Nanobody substitutions against the endonuclease Nob1

The target is the rRNA maturation endonuclease Nob1 from Acidovorax, or possibly one domain of it.

Target sequence: MDSVSPSPRNCCGICGATSYRKVIARDESGAMRPTNRLRCIGCEREFLEVQSWRQGTPWVPAPPEAGP

Starting nanobody, numbered sequentially rather than by an antibody scheme: QVQLQESGGGLVQAGGSLRLSCAASGSSISSLSVGWYRQAPGKQRELVAHSGTTGITHYADSVKGRFTISRDNAKNTVYLQMNSLKPEDTAVYYCNANDPYSYSYDSNYWGQGTQVTVSS

Predicted complex (target, then binder):
Amino acid sequence: MDSVSPSPRNCCGICGATSYRKVIARDESGAMRPTNRLRCIGCEREFLEVQSWRQGTPWVPAPPEAGP
Amino acid sequence: QVQLQESGGGLVQAGGSLRLSCAASGSSISSLSVGWYRQAPGKQRELVAHSGTTGITHYADSVKGRFTISRDNAKNTVYLQMNSLKPEDTAVYYCNANDPYSYSYDSNYWGQGTQVTVSS
């Protein structure tokens, strides 16, 4: 494991947890499918990539009609 | 299904304080990740504060030290205490809840929003 200090390490950039899980959700047919999101086991924020998890730049969910 | 209703917004002078409330129904907030987001005209929605089910909190850099997210499980309500308000805090504030153990197609729930306006 290469050291990348004081920048992001192999941990959550928000809370420092060392692990995350792939988010699994049911599709419209009811089948369970992996999504493109990762959820930190500590802060429970979701991320689209591991690098975002390390940097602490989580995905921001939008409601279906988040318009002007 | 979780329903969220925000309240407590309004007009306040810079330097003032407001406390936003988010009343939840349909599920206990003790099992939910909760957060506050805001959106100013012409801008994208941004995180303000987040509280996970494990008790870990996260704040946007622009509000650290001024805003505090908290929960009252007995009232099934999430709060955002906003102190030392600035005109740049003007936005519609939205409550969000997420069930990290739900496998539903969309596990995020949103309130309708409450307007906060900070005048100088």

All structures and binding outcomes described here are computed predictions, and none has been measured.

1. The starting nanobody serves as the reference until a candidate improves on it. The first substitution is Gly52Asp in CDR2, where the glycine only grazes the target's Cys43 and Glu44. Predicted affinity falls, and the substitution is dropped. No reliable bound structure emerges, but a carboxylate placed so near Glu44 would probably suffer both repulsion and crowding.

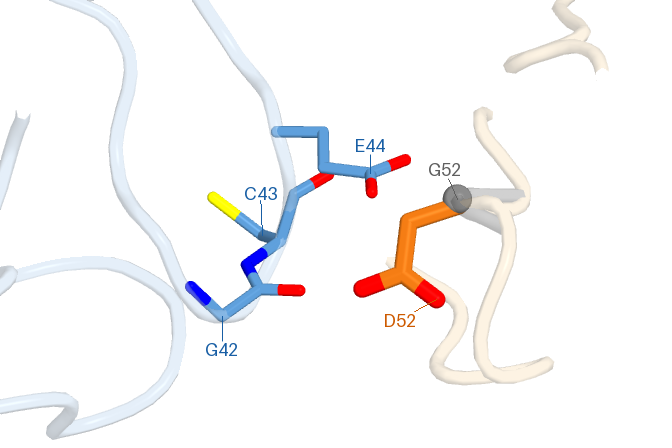
Gly52Asp is overlaid on the reference pose near target Gly42, Cys43 and Glu44, with the old side chain gray, the new one orange and target residues blue. Only one of the repeated predictions is pictured each time, with dashes for its possible hydrogen bonds; some don't hold up in repeat predictions, and the text doesn't count them.

2. Tyr103Arg and Asn108Arg are made together in CDR3. Tyr103 lies against target Ile24 and Met32 and pairs its backbone with that of Arg26, while Asn108 rests on target Pro61. The candidate scores below the reference, and its placement is uncertain. Added positive charge may be unwelcome on this arginine-rich surface, though neither substitution can be singled out.

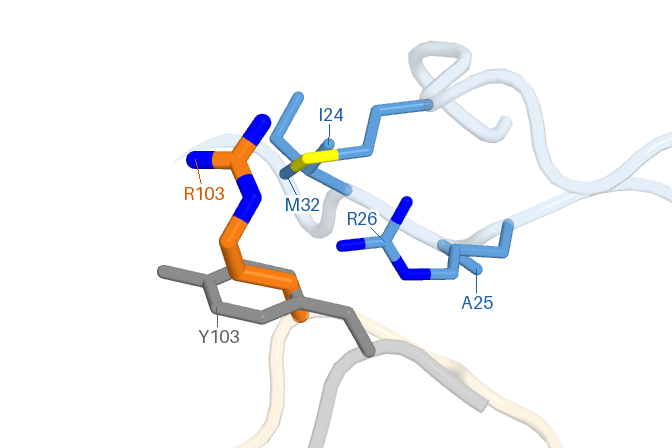
Tyr103Arg is overlaid on the reference pose beside target Ile24, Ala25, Arg26 and Met32.

3. Tyr103Asp is combined with Tyr105Phe. The first replaces the ring that meets target Ile24 and Met32, and the second removes the hydroxyl from a CDR3 residue touching target Asp27. Together they are predicted to weaken binding and are discarded. Without a dependable model of the complex, the loss cannot be traced to either position.

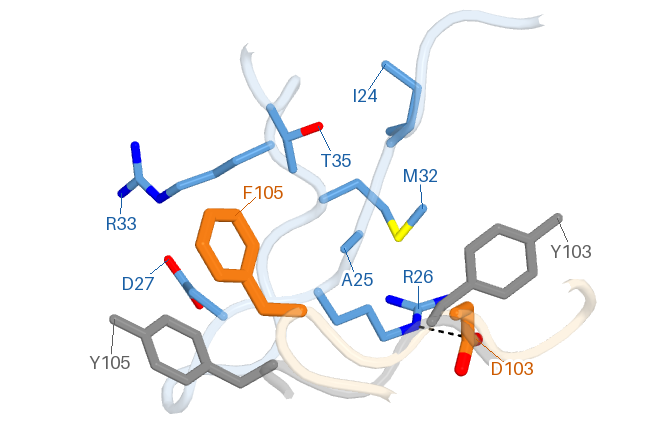
Tyr103Asp and Tyr105Phe are shown with target Ile24, Arg26, Asp27, Met32 and their neighbors.

4. Tyr105Trp enlarges the aromatic side chain next to target Asp27. Predicted affinity is essentially unchanged, so the reference stands. Tryptophan spreads over target Ala25, Arg26, Asp27, Arg33 and Thr35 and forms a backbone hydrogen bond to Arg37. Elsewhere, the binder's Trp110 reaches target Pro64, while its Tyr103 leaves Ile24. The gains and the loss may offset each other, and a broader footprint need not be a better one.

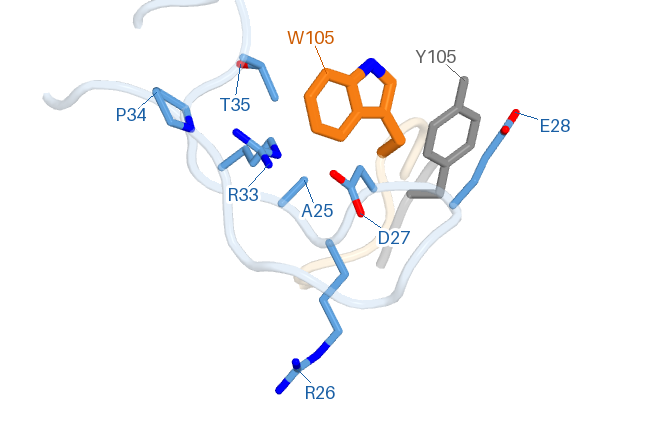
Tyr105Trp is shown with target Ala25, Arg26, Asp27, Arg33 and Thr35.

5. His50Tyr alters a CDR2 residue that lies against the target's Arg45. This candidate scores below the reference and is set aside. Its binding mode is unresolved. Tyrosine often stacks well on arginine, but it is longer than histidine and may not fit the space available here.

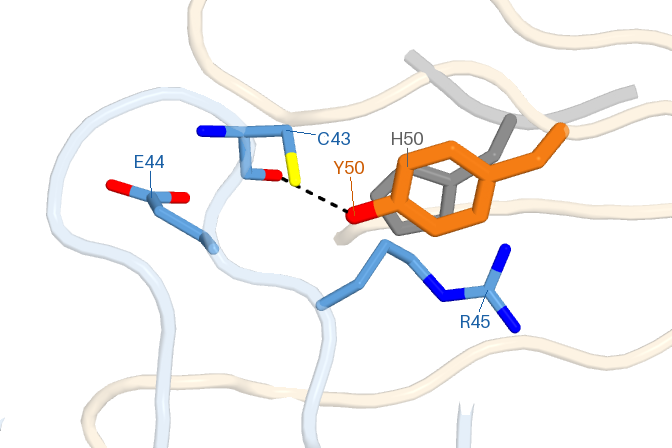
His50Tyr is shown beside target Cys43, Glu44 and Arg45.

6. Pro100Gln replaces a CDR3 proline that contacts target Arg39 and Glu44 and makes a backbone hydrogen bond to Arg39. The substitution is predicted to strengthen binding, and the candidate becomes the reference. Glutamine touches the same residues without that bond. The binder's Asn98 now hydrogen-bonds to Arg39, and its Trp110 bonds to the backbone of target Ala62 and meets Pro64, although Tyr103 slips off Ile24. Because proline restricts the backbone, its removal plausibly lets the whole loop settle more favorably.

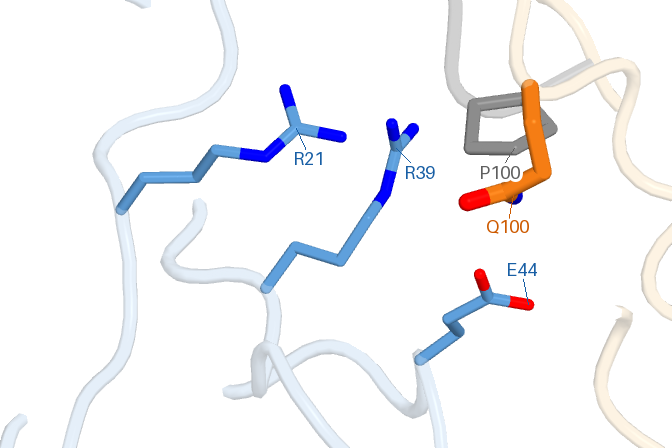
Pro100Gln is shown with target Arg21, Arg39 and Glu44.

7. Thr53Ala shortens a CDR2 residue that sits against target Glu44 and hydrogen-bonds to it through both backbone and side chain. Predicted affinity falls sharply, and threonine stays. The candidate has no trustworthy bound structure. Alanine lacks a hydroxyl, so the likely cost is a lost hydrogen-bond partner for the glutamate.

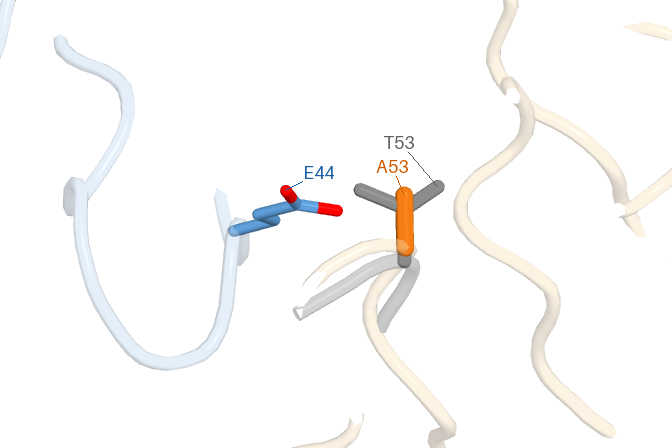
Thr53Ala is shown next to target Glu44.

8. In CDR1, Ser33Phe replaces another residue that hydrogen-bonds to target Glu44 in the reference. The candidate scores far below the reference and is rejected. It cannot be placed on the target with any certainty. Phenylalanine presumably does double harm, removing a donor and pushing a bulky nonpolar ring against a charged group.

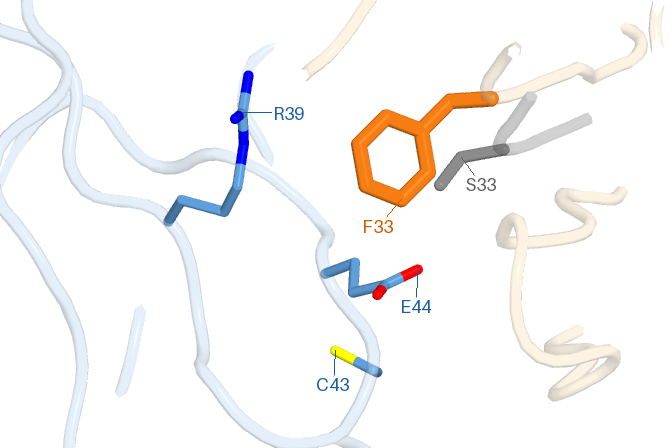
Ser33Phe is shown near target Arg39, Cys43 and Glu44.

9. Thr54Asn is paired with Gln100Pro. Thr54, in CDR2, hydrogen-bonds to the backbone of target Gly42, and Gln100 contacts target Arg39 and Glu44. The pair is predicted to weaken binding, so neither is kept. The modelled complex is too uncertain to interpret. Restoring proline undoes the gain of candidate 6 and could account for the result, leaving the effect of asparagine unknown.

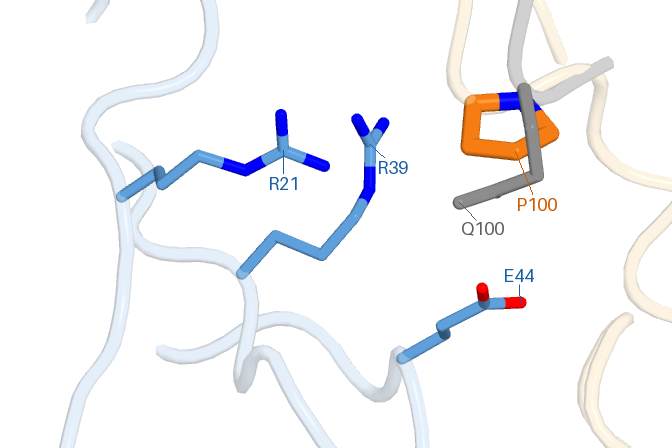
Gln100Pro is shown with target Arg21, Arg39 and Glu44.

10. Tyr105Phe is now made alone. In the current reference, Tyr105 lies on target Ala25 and Thr35 and forms a backbone hydrogen bond to Arg37. The candidate scores level with the reference, which is retained. Phenylalanine preserves all these contacts, suggesting that the hydroxyl contributes little and that any of the aromatic rings tried here will serve.

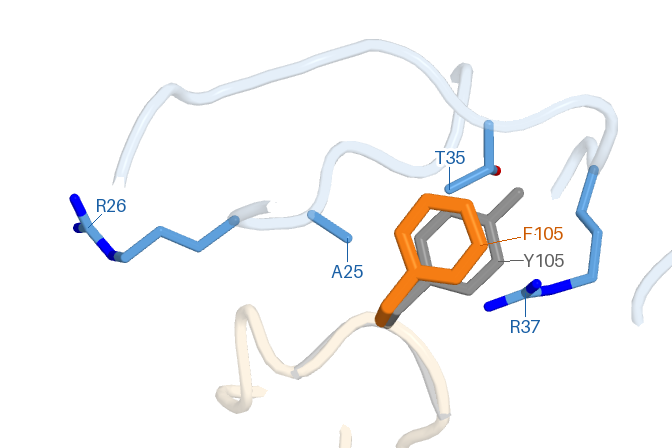
Tyr105Phe is shown with target Ala25, Arg26, Thr35 and Arg37.

11. Thr53Ile puts a branched hydrocarbon in place of the threonine bonded to target Glu44. A large fall in predicted affinity follows, and the substitution is discarded. Again no reliable pose is found. Isoleucine keeps threonine's branching and alanine does not, yet both fare badly, which points to the hydroxyl as the feature that matters.

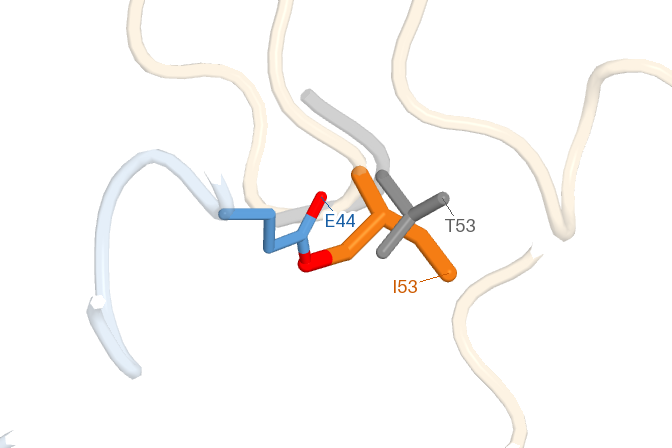
Thr53Ile is shown next to target Glu44.

12. Asn96Leu changes a residue at the base of CDR3 that only brushes target Pro61. Predicted affinity rises, making this candidate the reference. Leucine sits firmly against Pro61. The binder's Trp110 shifts its packing from Pro61 to target Val60 and gains a hydrogen bond to the Pro61 backbone. A proline ring offers a nonpolar surface, which probably suits leucine better than it suits a polar amide.

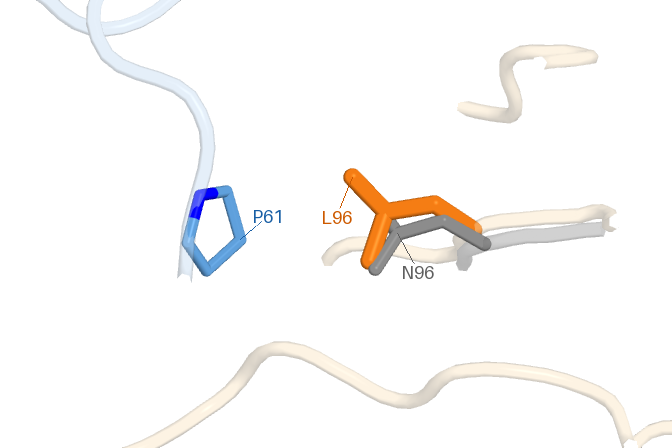
Asn96Leu is shown beside target Pro61.

13. Tyr103Arg returns as a single substitution. In this reference the tyrosine contacts target Ile24 and Met32 and shares a backbone hydrogen bond with Arg26. The candidate scores about the same, and tyrosine is retained. Arginine loses Ile24 but keeps Met32 and the backbone pairing, so the main chain seems to matter more than the ring. This casts suspicion on Asn108Arg in candidate 2, although the surrounding sequence has since changed.

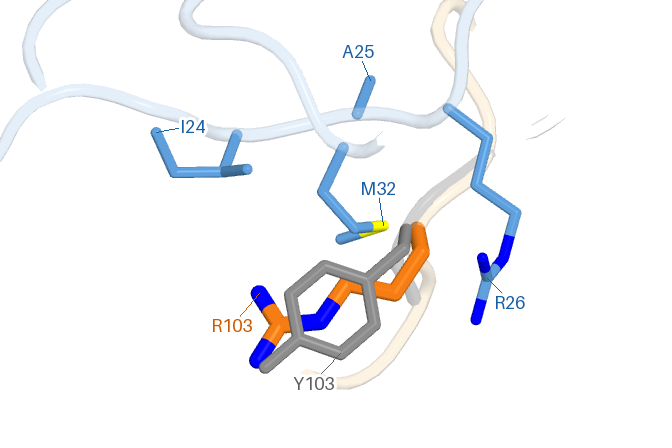
Tyr103Arg is shown with target Ile24, Ala25, Arg26 and Met32.

14. Gly52Ala and His58Val are introduced together in CDR2. Gly52 makes only glancing contact with target Cys43 and Glu44, and His58 rests on target Ile14. The candidate scores above the reference and replaces it, carrying both substitutions forward. Ala52 fits against Cys43 and Glu44, while Val58 maintains the Ile14 contact. The binder's Ser33 is now modelled touching and hydrogen-bonding to Glu44, and its His50 bonds to the Cys43 backbone. A methyl group may fill a gap too tight or too acidic for aspartate, and valine is a natural partner for isoleucine, but the credit cannot be divided.

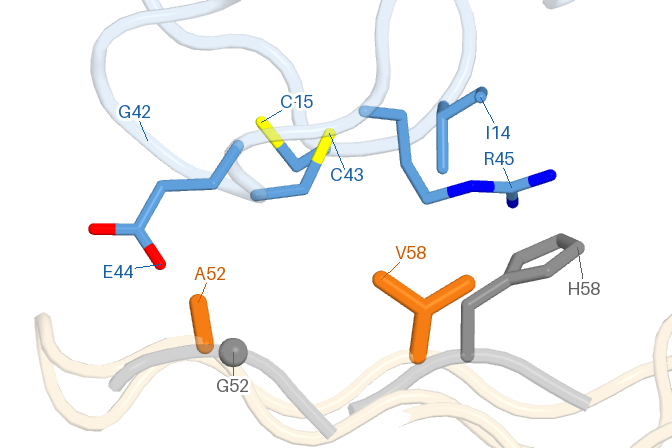
Gly52Ala and His58Val are shown with target Ile14, Cys43, Glu44 and their neighbors.

15. Asn108Tyr places an aromatic ring at the CDR3 position that touches target Pro61. Predicted affinity holds steady, and the substitution is not adopted. Tyrosine contacts target Glu46, Trp59 and Pro61 and hydrogen-bonds to Glu46, but the binder's Tyr105 loses its backbone bond to target Arg37. The loop may simply be trading one interaction for another.

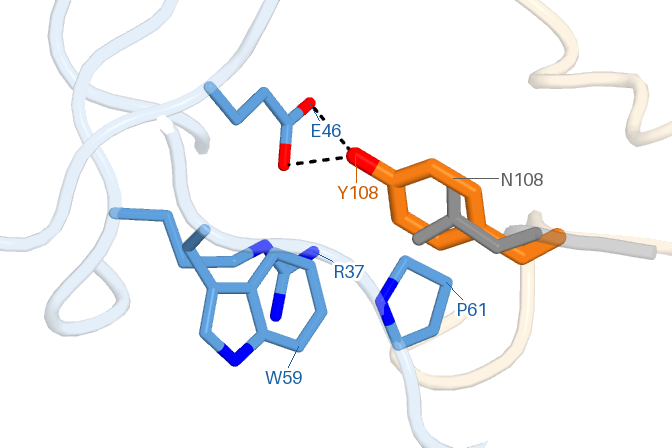
Asn108Tyr is shown with target Arg37, Glu46, Trp59 and Pro61.

16. Gln100Leu makes the side chain beside target Arg39 and Glu44 nonpolar. It is predicted to strengthen binding and enters the reference. Leucine contacts only Arg39, and the binder's Asn98 gives up its hydrogen bond to that arginine. The contacts alone do not explain the gain. One possibility is that leucine lies well along the hydrocarbon part of Arg39 and costs less to strip of water than glutamine.

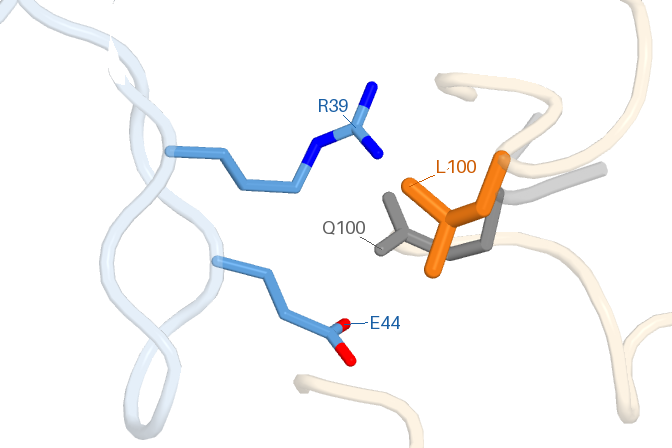
Gln100Leu is shown with target Arg39 and Glu44.

17. Leu100Pro restores the starting residue at this contact with target Arg39. The candidate scores far below the reference, so leucine stays. Proline still touches Arg39 and recovers the backbone hydrogen bond, and the binder's Val58 additionally reaches target Cys15. These added contacts give no hint of the loss. As in candidate 6, the likelier cause is the constraint that proline imposes on CDR3.

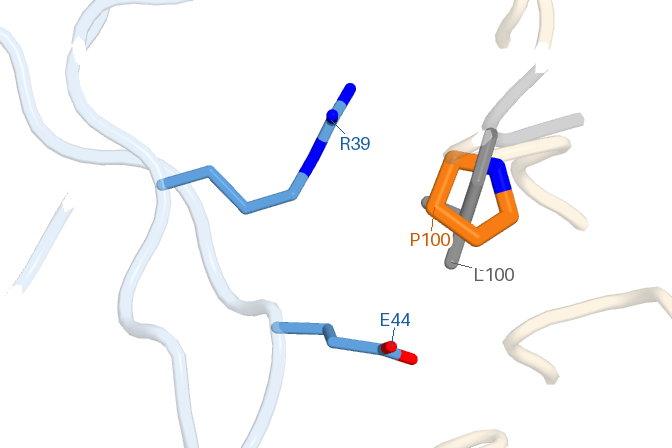
Leu100Pro is shown with target Arg39 and Glu44.

18. Thr54Gly is combined with Tyr103Asp. Thr54 bonds to the backbone of target Gly42 and touches Glu44, while Tyr103 meets target Ile24 and Met32 and pairs with the Arg26 backbone. Predicted affinity shows no clear change, and the reference is kept. Gly54 loses the hydrogen bond and scarcely reaches Glu44, which the binder's Leu100 now contacts. Asp103 leaves Ile24 but retains Met32 and the backbone pairing, and adds a salt bridge to Arg26. Either both substitutions are mild, or the salt bridge compensates for a loss at position 54.

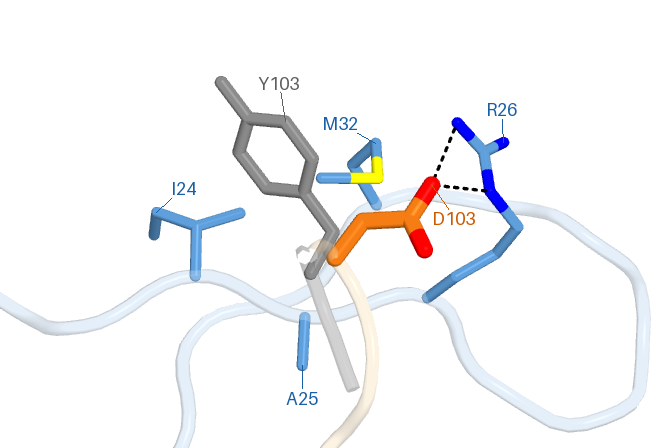
Tyr103Asp is shown with target Ile24, Ala25, Arg26 and Met32.

The best design is candidate 16, which differs from the start by Gly52Ala, His58Val, Asn96Leu and Pro100Leu. It scores far above the starting nanobody, and its interface is predicted with confidence.

Final sequence: QVQLQESGGGLVQAGGSLRLSCAASGSSISSLSVGWYRQAPGKQRELVAHSATTGITVYADSVKGRFTISRDNAKNTVYLQMNSLKPEDTAVYYCLANDLYSYSYDSNYWGQGTQVTVSS

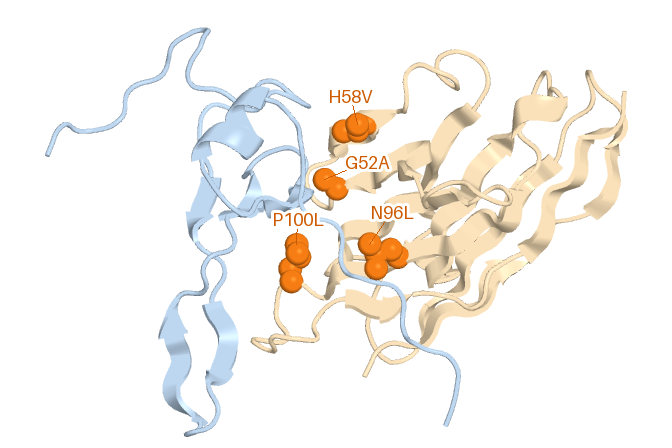
The final complex is shown with the target pale blue, the binder pale orange and the side chains that differ from the start as orange spheres.

The predictions favor a binder that surrounds the target's Glu44 with small hydrogen-bond donors. Thr53 and Ser33 fill this role, and the nonpolar replacements tried at either position bring large predicted losses. Nearby, position 52 suits a small neutral residue and not an acid, while position 50 does better with histidine than tyrosine against the target's Arg45. Ala52 and Val58, the latter facing target Ile14, are favored as a pair.

The target's loop from Val60 to Pro64 appears to want nonpolar partners. Leu96 covers Pro61, and the framework's Trp110 lies along the loop and bonds to its backbone, supported by the binder's Tyr37 and Arg45, though these framework residues were never varied. Against target Arg39, position 100 does best with leucine, less well with glutamine and worst with proline.

The rest of CDR3 is more permissive. In the improved designs, position 103 accepts varied side chains while its backbone stays paired with target Arg26. Position 105 accommodates each aromatic residue tried, and position 108 takes asparagine or tyrosine, with arginine in doubt. Extra contacts at these positions bring no predicted gain. The models instead favor preserving the hydroxyls around Glu44, keeping bulk and negative charge away from it, avoiding proline at position 100, and matching the target's nonpolar patches with aliphatic side chains of modest size.